# Editing a minibinder against toxin Rv0910/MT0934

The target was toxin Rv0910/MT0934 from Gordonia paraffinivorans.

Target sequence: MAKTSNSIEIGLSPEDTWAGLTDLSRYPEWLVILEGWNGPIPTSAELRKGTKVSSIFDINGFHWKFDWVVEKLDHASHVRLKGKAKAGIKAKLDLGVAPTAKGTEVTFTVDLGGLPLIGPVGKAVAEMVSGDLTKSLQQFREVFE

Starting binder: SKEMARLIEKMQAIIEDDDLEAMEEAKKELKEARKERLAQPQTPKIRAEILQLDFMYAAVQLQEKEVRAELQ

Predicted starting complex, target first:
């Protein structure tokens, strides 16, 4: 299993930060692992528990088609997506916002699972994904600040 | 490397297409590529390539099982 969690502080209100995080049309501008959306995407107003979306992610040199379902969504606080790909690959994405003295802390957690990711392979993938998430959060700040 | 990029593209297609006939040969090819790298000095680059080969082998093997289960 490959789990990583990365955070960054951004000089925006939690509400404005949340608006950016829930605008899936803007994800190609900042999310490094996203090759693209596979099909139509919901607007931020359409996002709720049970909403479905499909993506192509570049993980470990592979382009993985993930089918996502919104598992939990707490407005201006937290959203969780649960995803599946071929070869038994599964993922959970958690994005959260929390107020700080200078603005908002954004936390992005990725948990990749499945039999191909057990042991040393999973550890190596976790390190690679951690670097990509750090870069993605830096890009998010540059795009939305 | 050029060989790793070729293998990645090939295995991605085999998995995405559920190409059961190609999966057995794919596993043999991955084992050979791994064996060649085990015979080399174990630099960080070679170790990373071995891990990537192990990932591809496990992914092909698991998708093969899923496709066979769907055929029953």
């Amino acid at each position: 299993m490959a789990k990583t969690s990365n955070s960054i502080e951004i000089g925006l209100s939690p509400e404005d930060t949340w608006a950016g995080l829930t605008d899936l049309s803007r994800y190609p501008e900042w999310l490094v692992i996203l090759e693209g959306w596979n099909g139509p995407i919901p607007t931020s107003a359409e996002l709720r528990k049970g909403t479905k979306v499909s993506s192509i992610f570049d993980i470990n040199g592979f382009h993985w088609k993930f089918d996502w379902v919104v598992e939990k969504l707490d407005h201006a606080s937290h959203v969780r997506l649960k995803g599946k790909a071929k070869a038994g690959i599964k993922a959970k994405l958690d994005l959260g916002v929390a107020p700080t003295a200078k603005g908002t802390e954004v936390t992005f957690t990725v948990d990749l699972g499945g039999l191909p990711l057990i042991g040393p392979v999973g550890k190596a993938v976790a390190e690679m994904v951690s670097g990509d998430l750090t870069k993605s959060l830096q890009q998010f700040r540059e795009v939305f600040e | 490397s050029k060989e790793m990029a070729r293998l990645i593209e090939k295995m991605q297609a085999i998995i995405e297409d559920d190409d059961l006939e190609a999966m057995e040969e794919a596993k043999k090819e991955l084992k050979e590529a791994r064996k060649e790298r085990l015979a080399q000095p174990q630099t960080p680059k070679i170790r990373a390539e071995i891990l990537q080969l192990d990932f591809m082998y496990a992914a092909v093997q698991l998708q093969e099982k899923e496709v066979r289960a769907e055929l029953q």

All structures and binding outcomes here were computed predictions, not measurements.

## Trial 1: Gln12 to Leu and Ile15 to Asn

In the binder's first helix, Gln12 lay against target Phe62 and His63 and hydrogen-bonded to the latter's backbone, while Ile15 touched target Lys86. The edits made predicted binding far weaker, and the starting binder remained the working design. No reliable pose emerged. Leucine's side chain cannot hydrogen-bond, though either edit could have been responsible.

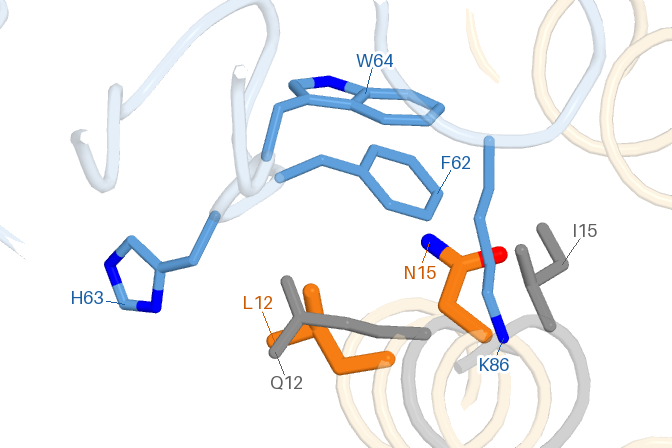
Gln12 to Leu and Ile15 to Asn overlaid on the earlier pose, with old side chains gray, new ones orange, and target Phe62, His63, Trp64 and Lys86 blue. Throughout, dashed lines are the polar contacts of just the one model drawn; the text counts only contacts that most of the models share.

## Trial 2: Gln12 to Met

This edit changed only Gln12, the partner of target His63. The variant performed far worse than the working design in the prediction and was dropped. Its placement was uncertain, suggesting that a similarly long, nonpolar side chain could not replace the amide.

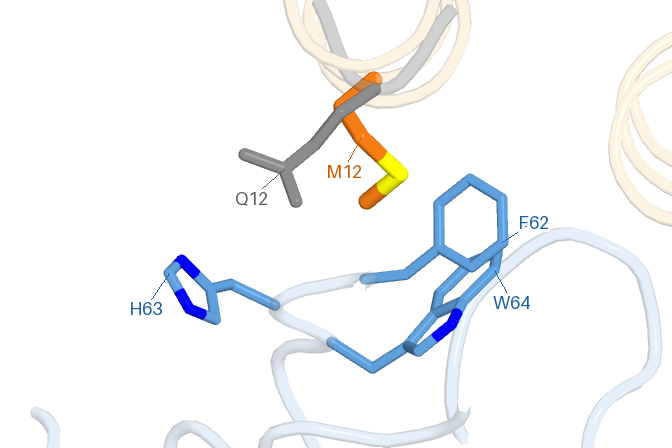
Gln12 to Met beside target Phe62, His63 and Trp64.

## Trial 3: Asp54 to Asn and Gln63 to Glu

In the third helix, Asp54 grazed target Val121, while Gln63 touched target Lys86 and Ala87 and bonded to the latter's backbone. Introducing both edits left predicted binding about the same, and neither was kept. Glu63 preserved those contacts, Asn54 made no lasting ones, and binder Glu66 lost its hydrogen bond to target Gly88. The similar shapes probably limited disruption.

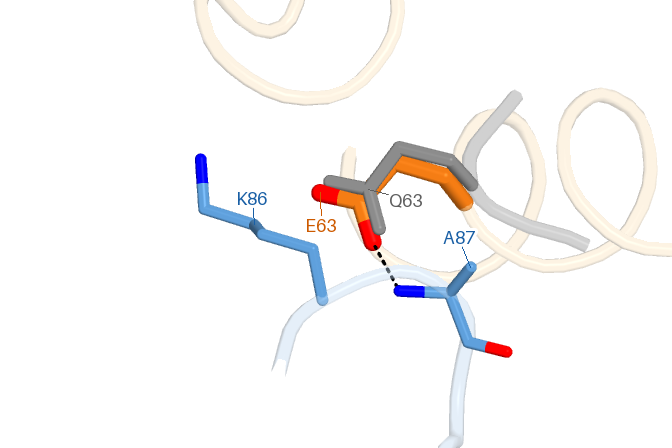
Gln63 to Glu beside target Lys86 and Ala87.

## Trial 4: Leu51 to Thr and Phe55 to Tyr

Binder Leu51 rested on target Pro120 and Val121, and Phe55 nestled among target Phe62, Trp64, Pro116, Leu117 and Val121. The pair was expected to lower affinity and was set aside. There was no dependable pose to inspect, but both edits added hydroxyls, which may have suited this greasy patch poorly.

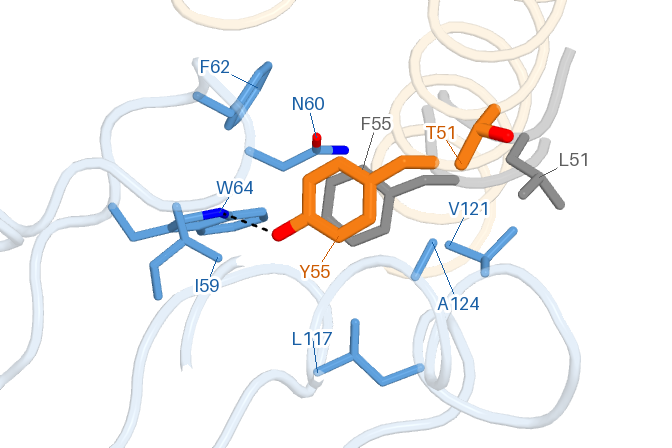
Leu51 to Thr and Phe55 to Tyr near target Phe62, Trp64, Leu117 and Val121.

## Trial 5: Ile8 to Leu

Ile8, in the first helix, leaned on target Phe62. With leucine swapped in, the binder ended up weaker in the prediction, so isoleucine stayed. Leu8 still touched Phe62, and binder Phe55 reached target Ile89, but binder Met11, Leu51 and Glu66 lost interactions with target Phe62, Pro120 and Gly88, respectively. The different branching may have shifted how the binder sat.

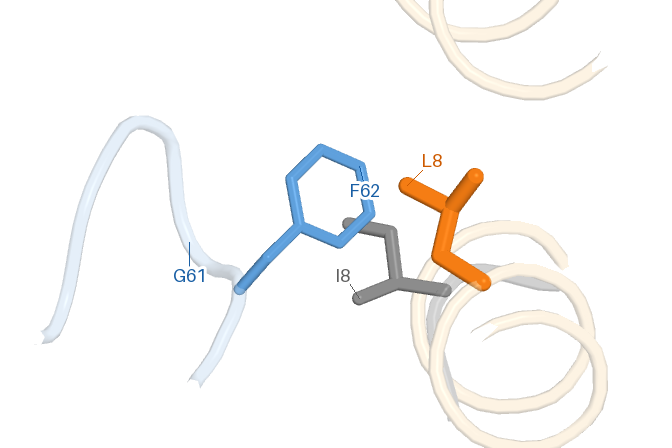
Ile8 to Leu beside target Gly61 and Phe62.

## Trial 6: Gln12 to Tyr and Ala59 to Gly

Binder Gln12 bonded to target His63, while Ala59, in the third helix, brushed target Trp64, Ala87 and Pro116. The edits rendered the binder far less potent in the prediction and were discarded. No convincing pose formed. The missing amide, the bulky ring or a looser helix could each have contributed.

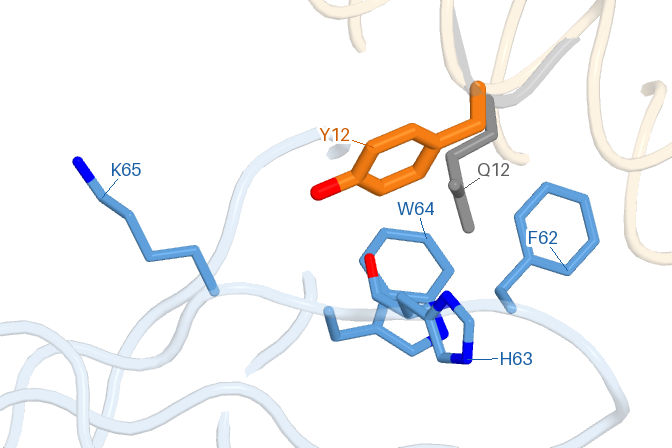
Gln12 to Tyr overlaid on the earlier pose, beside target Phe62, His63, Trp64 and Lys65.

## Trial 7: Glu16 to Arg and Asp18 to Lys

Both binder residues held target Lys86, Glu16 through a backbone hydrogen bond and Asp18 through a salt bridge from the adjoining loop. The variant was predicted to perform far worse than the working design and was rejected. It could not be placed reliably, plausibly because the new positive charges repelled Lys86.

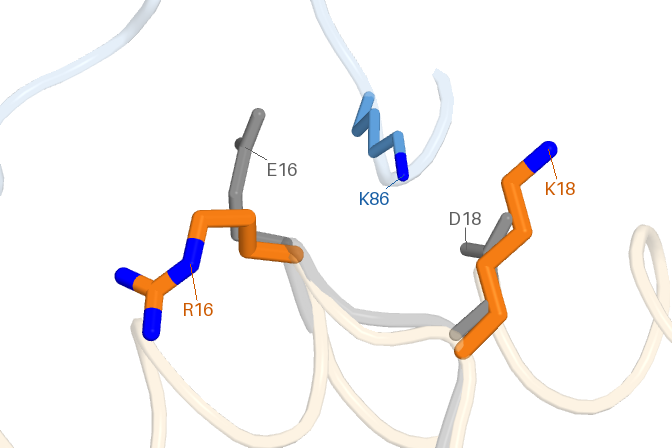
Glu16 to Arg and Asp18 to Lys overlaid on the earlier pose, near target Lys86.

## Trial 8: Leu62 to Gly

Binder Leu62, in the third helix, pressed against target Ala87, Leu115 and Pro116. Introducing glycine raised predicted binding, and this became the working design. Gly62 only skimmed Ala87. Binder Leu51 traded target Pro120 for Ala124, binder Phe55 traded target Pro116 for Asn60, and binder Ala59 settled against target Trp64. Removing bulk perhaps let the helix sit more comfortably.

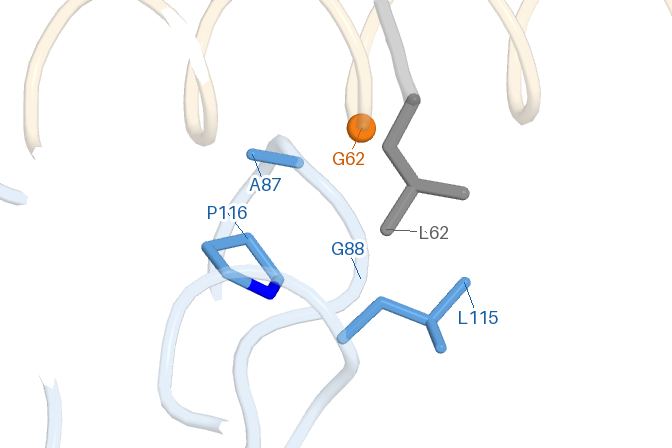
Leu62 to Gly beside target Ala87, Gly88, Leu115 and Pro116.

## Trial 9: Gln52 to His

Gln52, in the third helix, hydrogen-bonded to the backbone of target Asn60. Histidine was expected to raise affinity and was carried forward. It kept the bond and also lay against Asn60, which may explain the gain, although binder Leu51 lost touch with target Ala124.

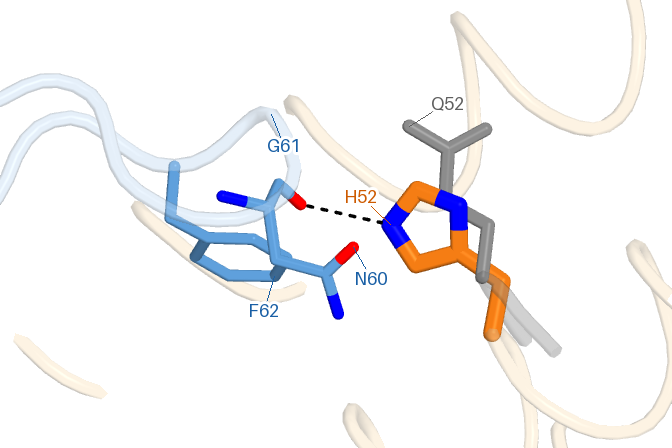
Gln52 to His beside target Asn60, Gly61 and Phe62.

## Trial 10: Asp54 to Gly

Binder Asp54 made only glancing contact with target Val121. Swapping in glycine gave a weaker predicted binder, so aspartate stayed. The contact remained marginal and did not explain the result. Glycine may have loosened the helix here with no compensating gain in fit.

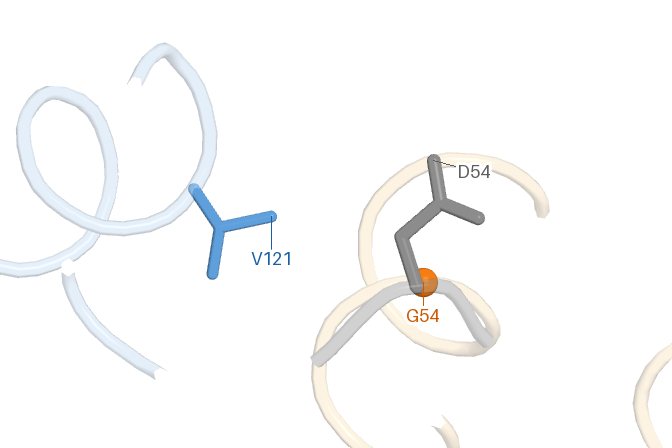
Asp54 to Gly near target Val121.

## Trial 11: Gln12 to Glu and Asp18 to Glu

Binder Gln12 touched target Phe62 and His63, and Asp18 paired with target Lys86. The edits reduced predicted potency and were not kept. Glu12 bonded to both the backbone and side chain of His63 but no longer packed against it, while Glu18 retained the salt bridge. Backbone bonds from binder Ile15 and Glu16 to Lys86 disappeared, as did binder Glu66's bond to target Gly88. Those losses may have outweighed the new bond.

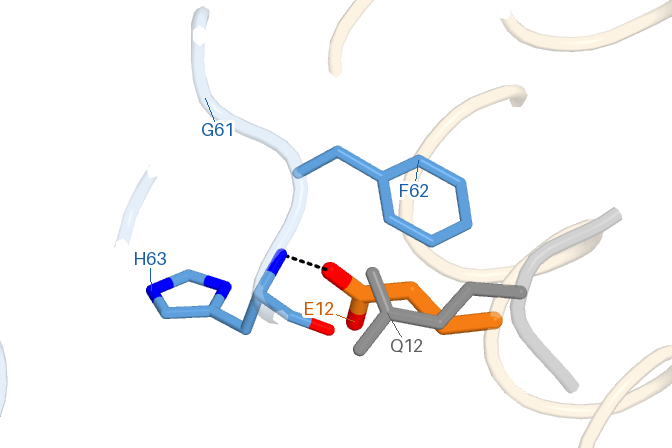
Gln12 to Glu beside target Gly61, Phe62 and His63.

## Trial 12: Ile8 to Gln

Binder Ile8 offered target Phe62 a nonpolar surface. The variant fared worse than the working design in the prediction and was dropped. Gln8 touched target Gly61 and Phe62 and bonded to Gly61's backbone. Other contacts appeared, but binder His52 stopped packing against target Asn60 and binder Glu66 lost its bond. As with leucine, the result suggested that isoleucine's shape mattered.

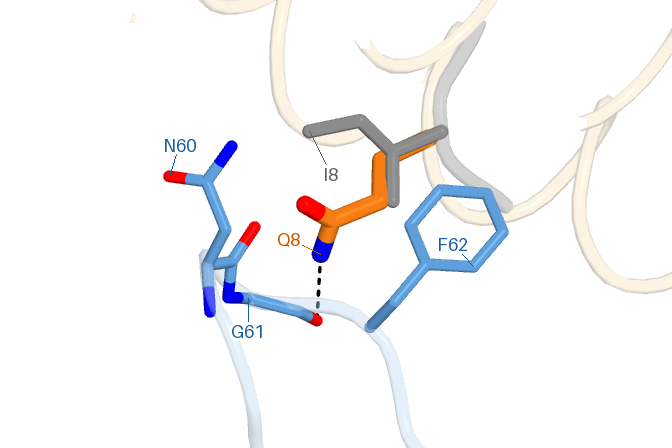
Ile8 to Gln beside target Asn60, Gly61 and Phe62.

## Trial 13: Glu16 to Asp and His52 to Gln

Binder Glu16 held target Lys86 through its backbone, and His52 both touched and bonded to target Asn60. Introducing the pair improved predicted binding, giving a new working design. Asp16 kept its bond, and Gln52 now bonded to both the backbone and side chain of Asn60. Only Asp16 distinguished this binder from that of trial 8, so the shorter acid probably helped, though its own contact did not show how.

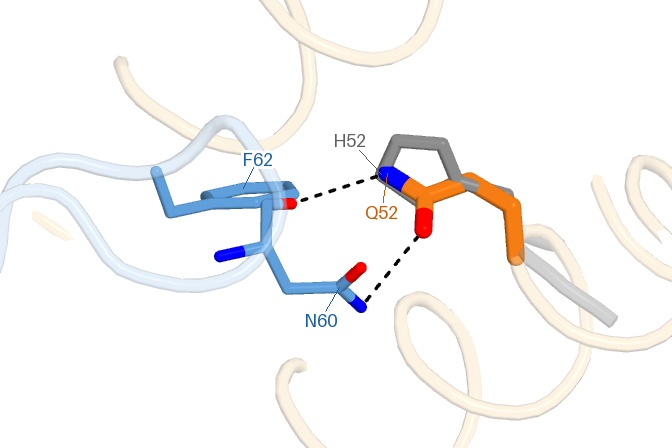
His52 to Gln beside target Asn60 and Phe62.

## Trial 14: Glu32 to Arg

Glu32, in the binder's second helix, had no lasting contact with the target. The edit was expected to leave affinity about the same and was not adopted. Arg32 had none either, which likely explains why reversing the charge mattered little.

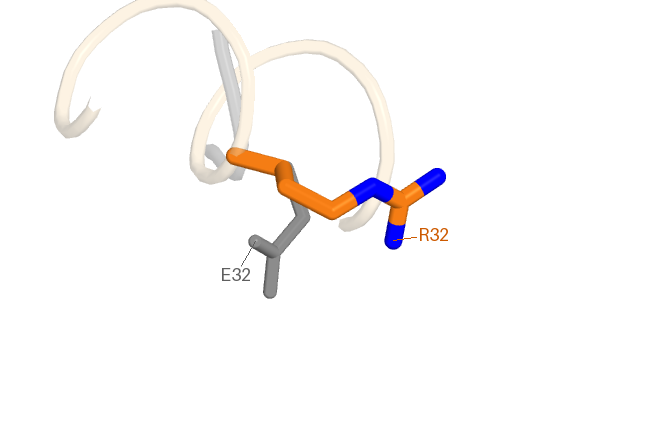
Glu32 to Arg, with no target residue near enough to draw.

## Trial 15: Ala59 to Lys

Binder Ala59 sat lightly against target Trp64, Ala87 and Pro116. With lysine swapped in, the binder came out far weaker in the prediction, so alanine stayed. No trustworthy pose emerged, probably because a long, charged side chain did not fit this nonpolar space.

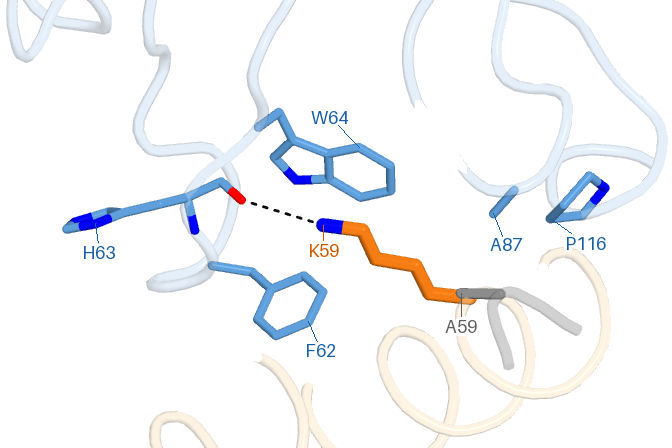
Ala59 to Lys near target Phe62, Trp64, Ala87 and Pro116.

## Trial 16: Ala58 to Asn and Lys65 to Leu

In the third helix, Ala58 touched target Pro116, while Lys65 had no consistent partner. Together the edits made the binder more potent in the prediction, and both were kept. Asn58 reached target Leu115 as well as Pro116, Leu65 grazed Leu115, and binder Gln61 also came to rest on it. Better coverage of Leu115 may explain the gain, though neither edit was tested alone.

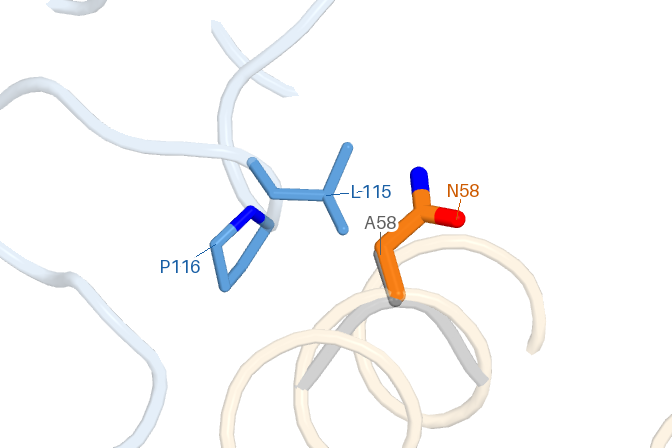
Ala58 to Asn beside target Leu115 and Pro116.

## The final design

The best design carried Glu16 to Asp, Ala58 to Asn, Leu62 to Gly and Lys65 to Leu. It was predicted to bind far better than the start, with a confidently modelled interface.

Final sequence: SKEMARLIEKMQAIIDDDDLEAMEEAKKELKEARKERLAQPQTPKIRAEILQLDFMYNAVQGQELEVRAELQ

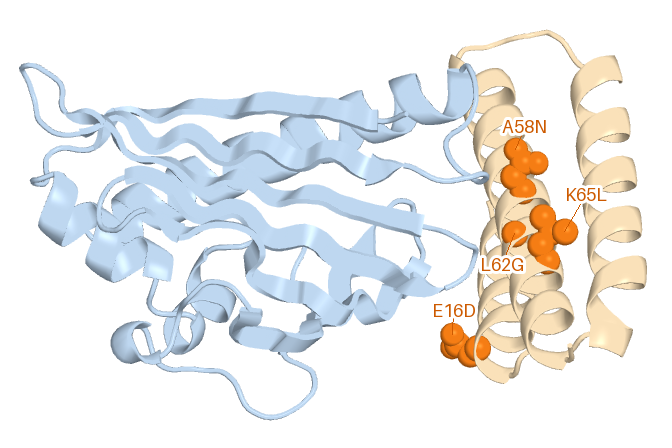
The final complex, with the target pale blue, the binder pale orange and side chains that differ from the start as orange spheres.

## What this target wants from a binder

Along the binder's first helix, the predictions favored isoleucine at position 8 against target Phe62 and glutamine at 12 for the backbone of target His63. Around target Lys86, they favored backbone bonds from binder Ile15 and Asp16 and a salt bridge from Asp18.

Along the third helix, they favored nonpolar Leu51 and Phe55 on the target's greasy patch, a hydrogen-bonding side chain at 52 for target Asn60, and small residues at 59 (alanine) and 62 (glycine). Binder Asn58 and Leu65 were favored as a pair near target Leu115, and either glutamine or glutamate at 63 held target Ala87.

The predictions argued against replacing binder Ile8 or Gln12, putting glycine at 54 or lysine at 59, adding hydroxyls at 51 and 55 together, or making both 16 and 18 positive.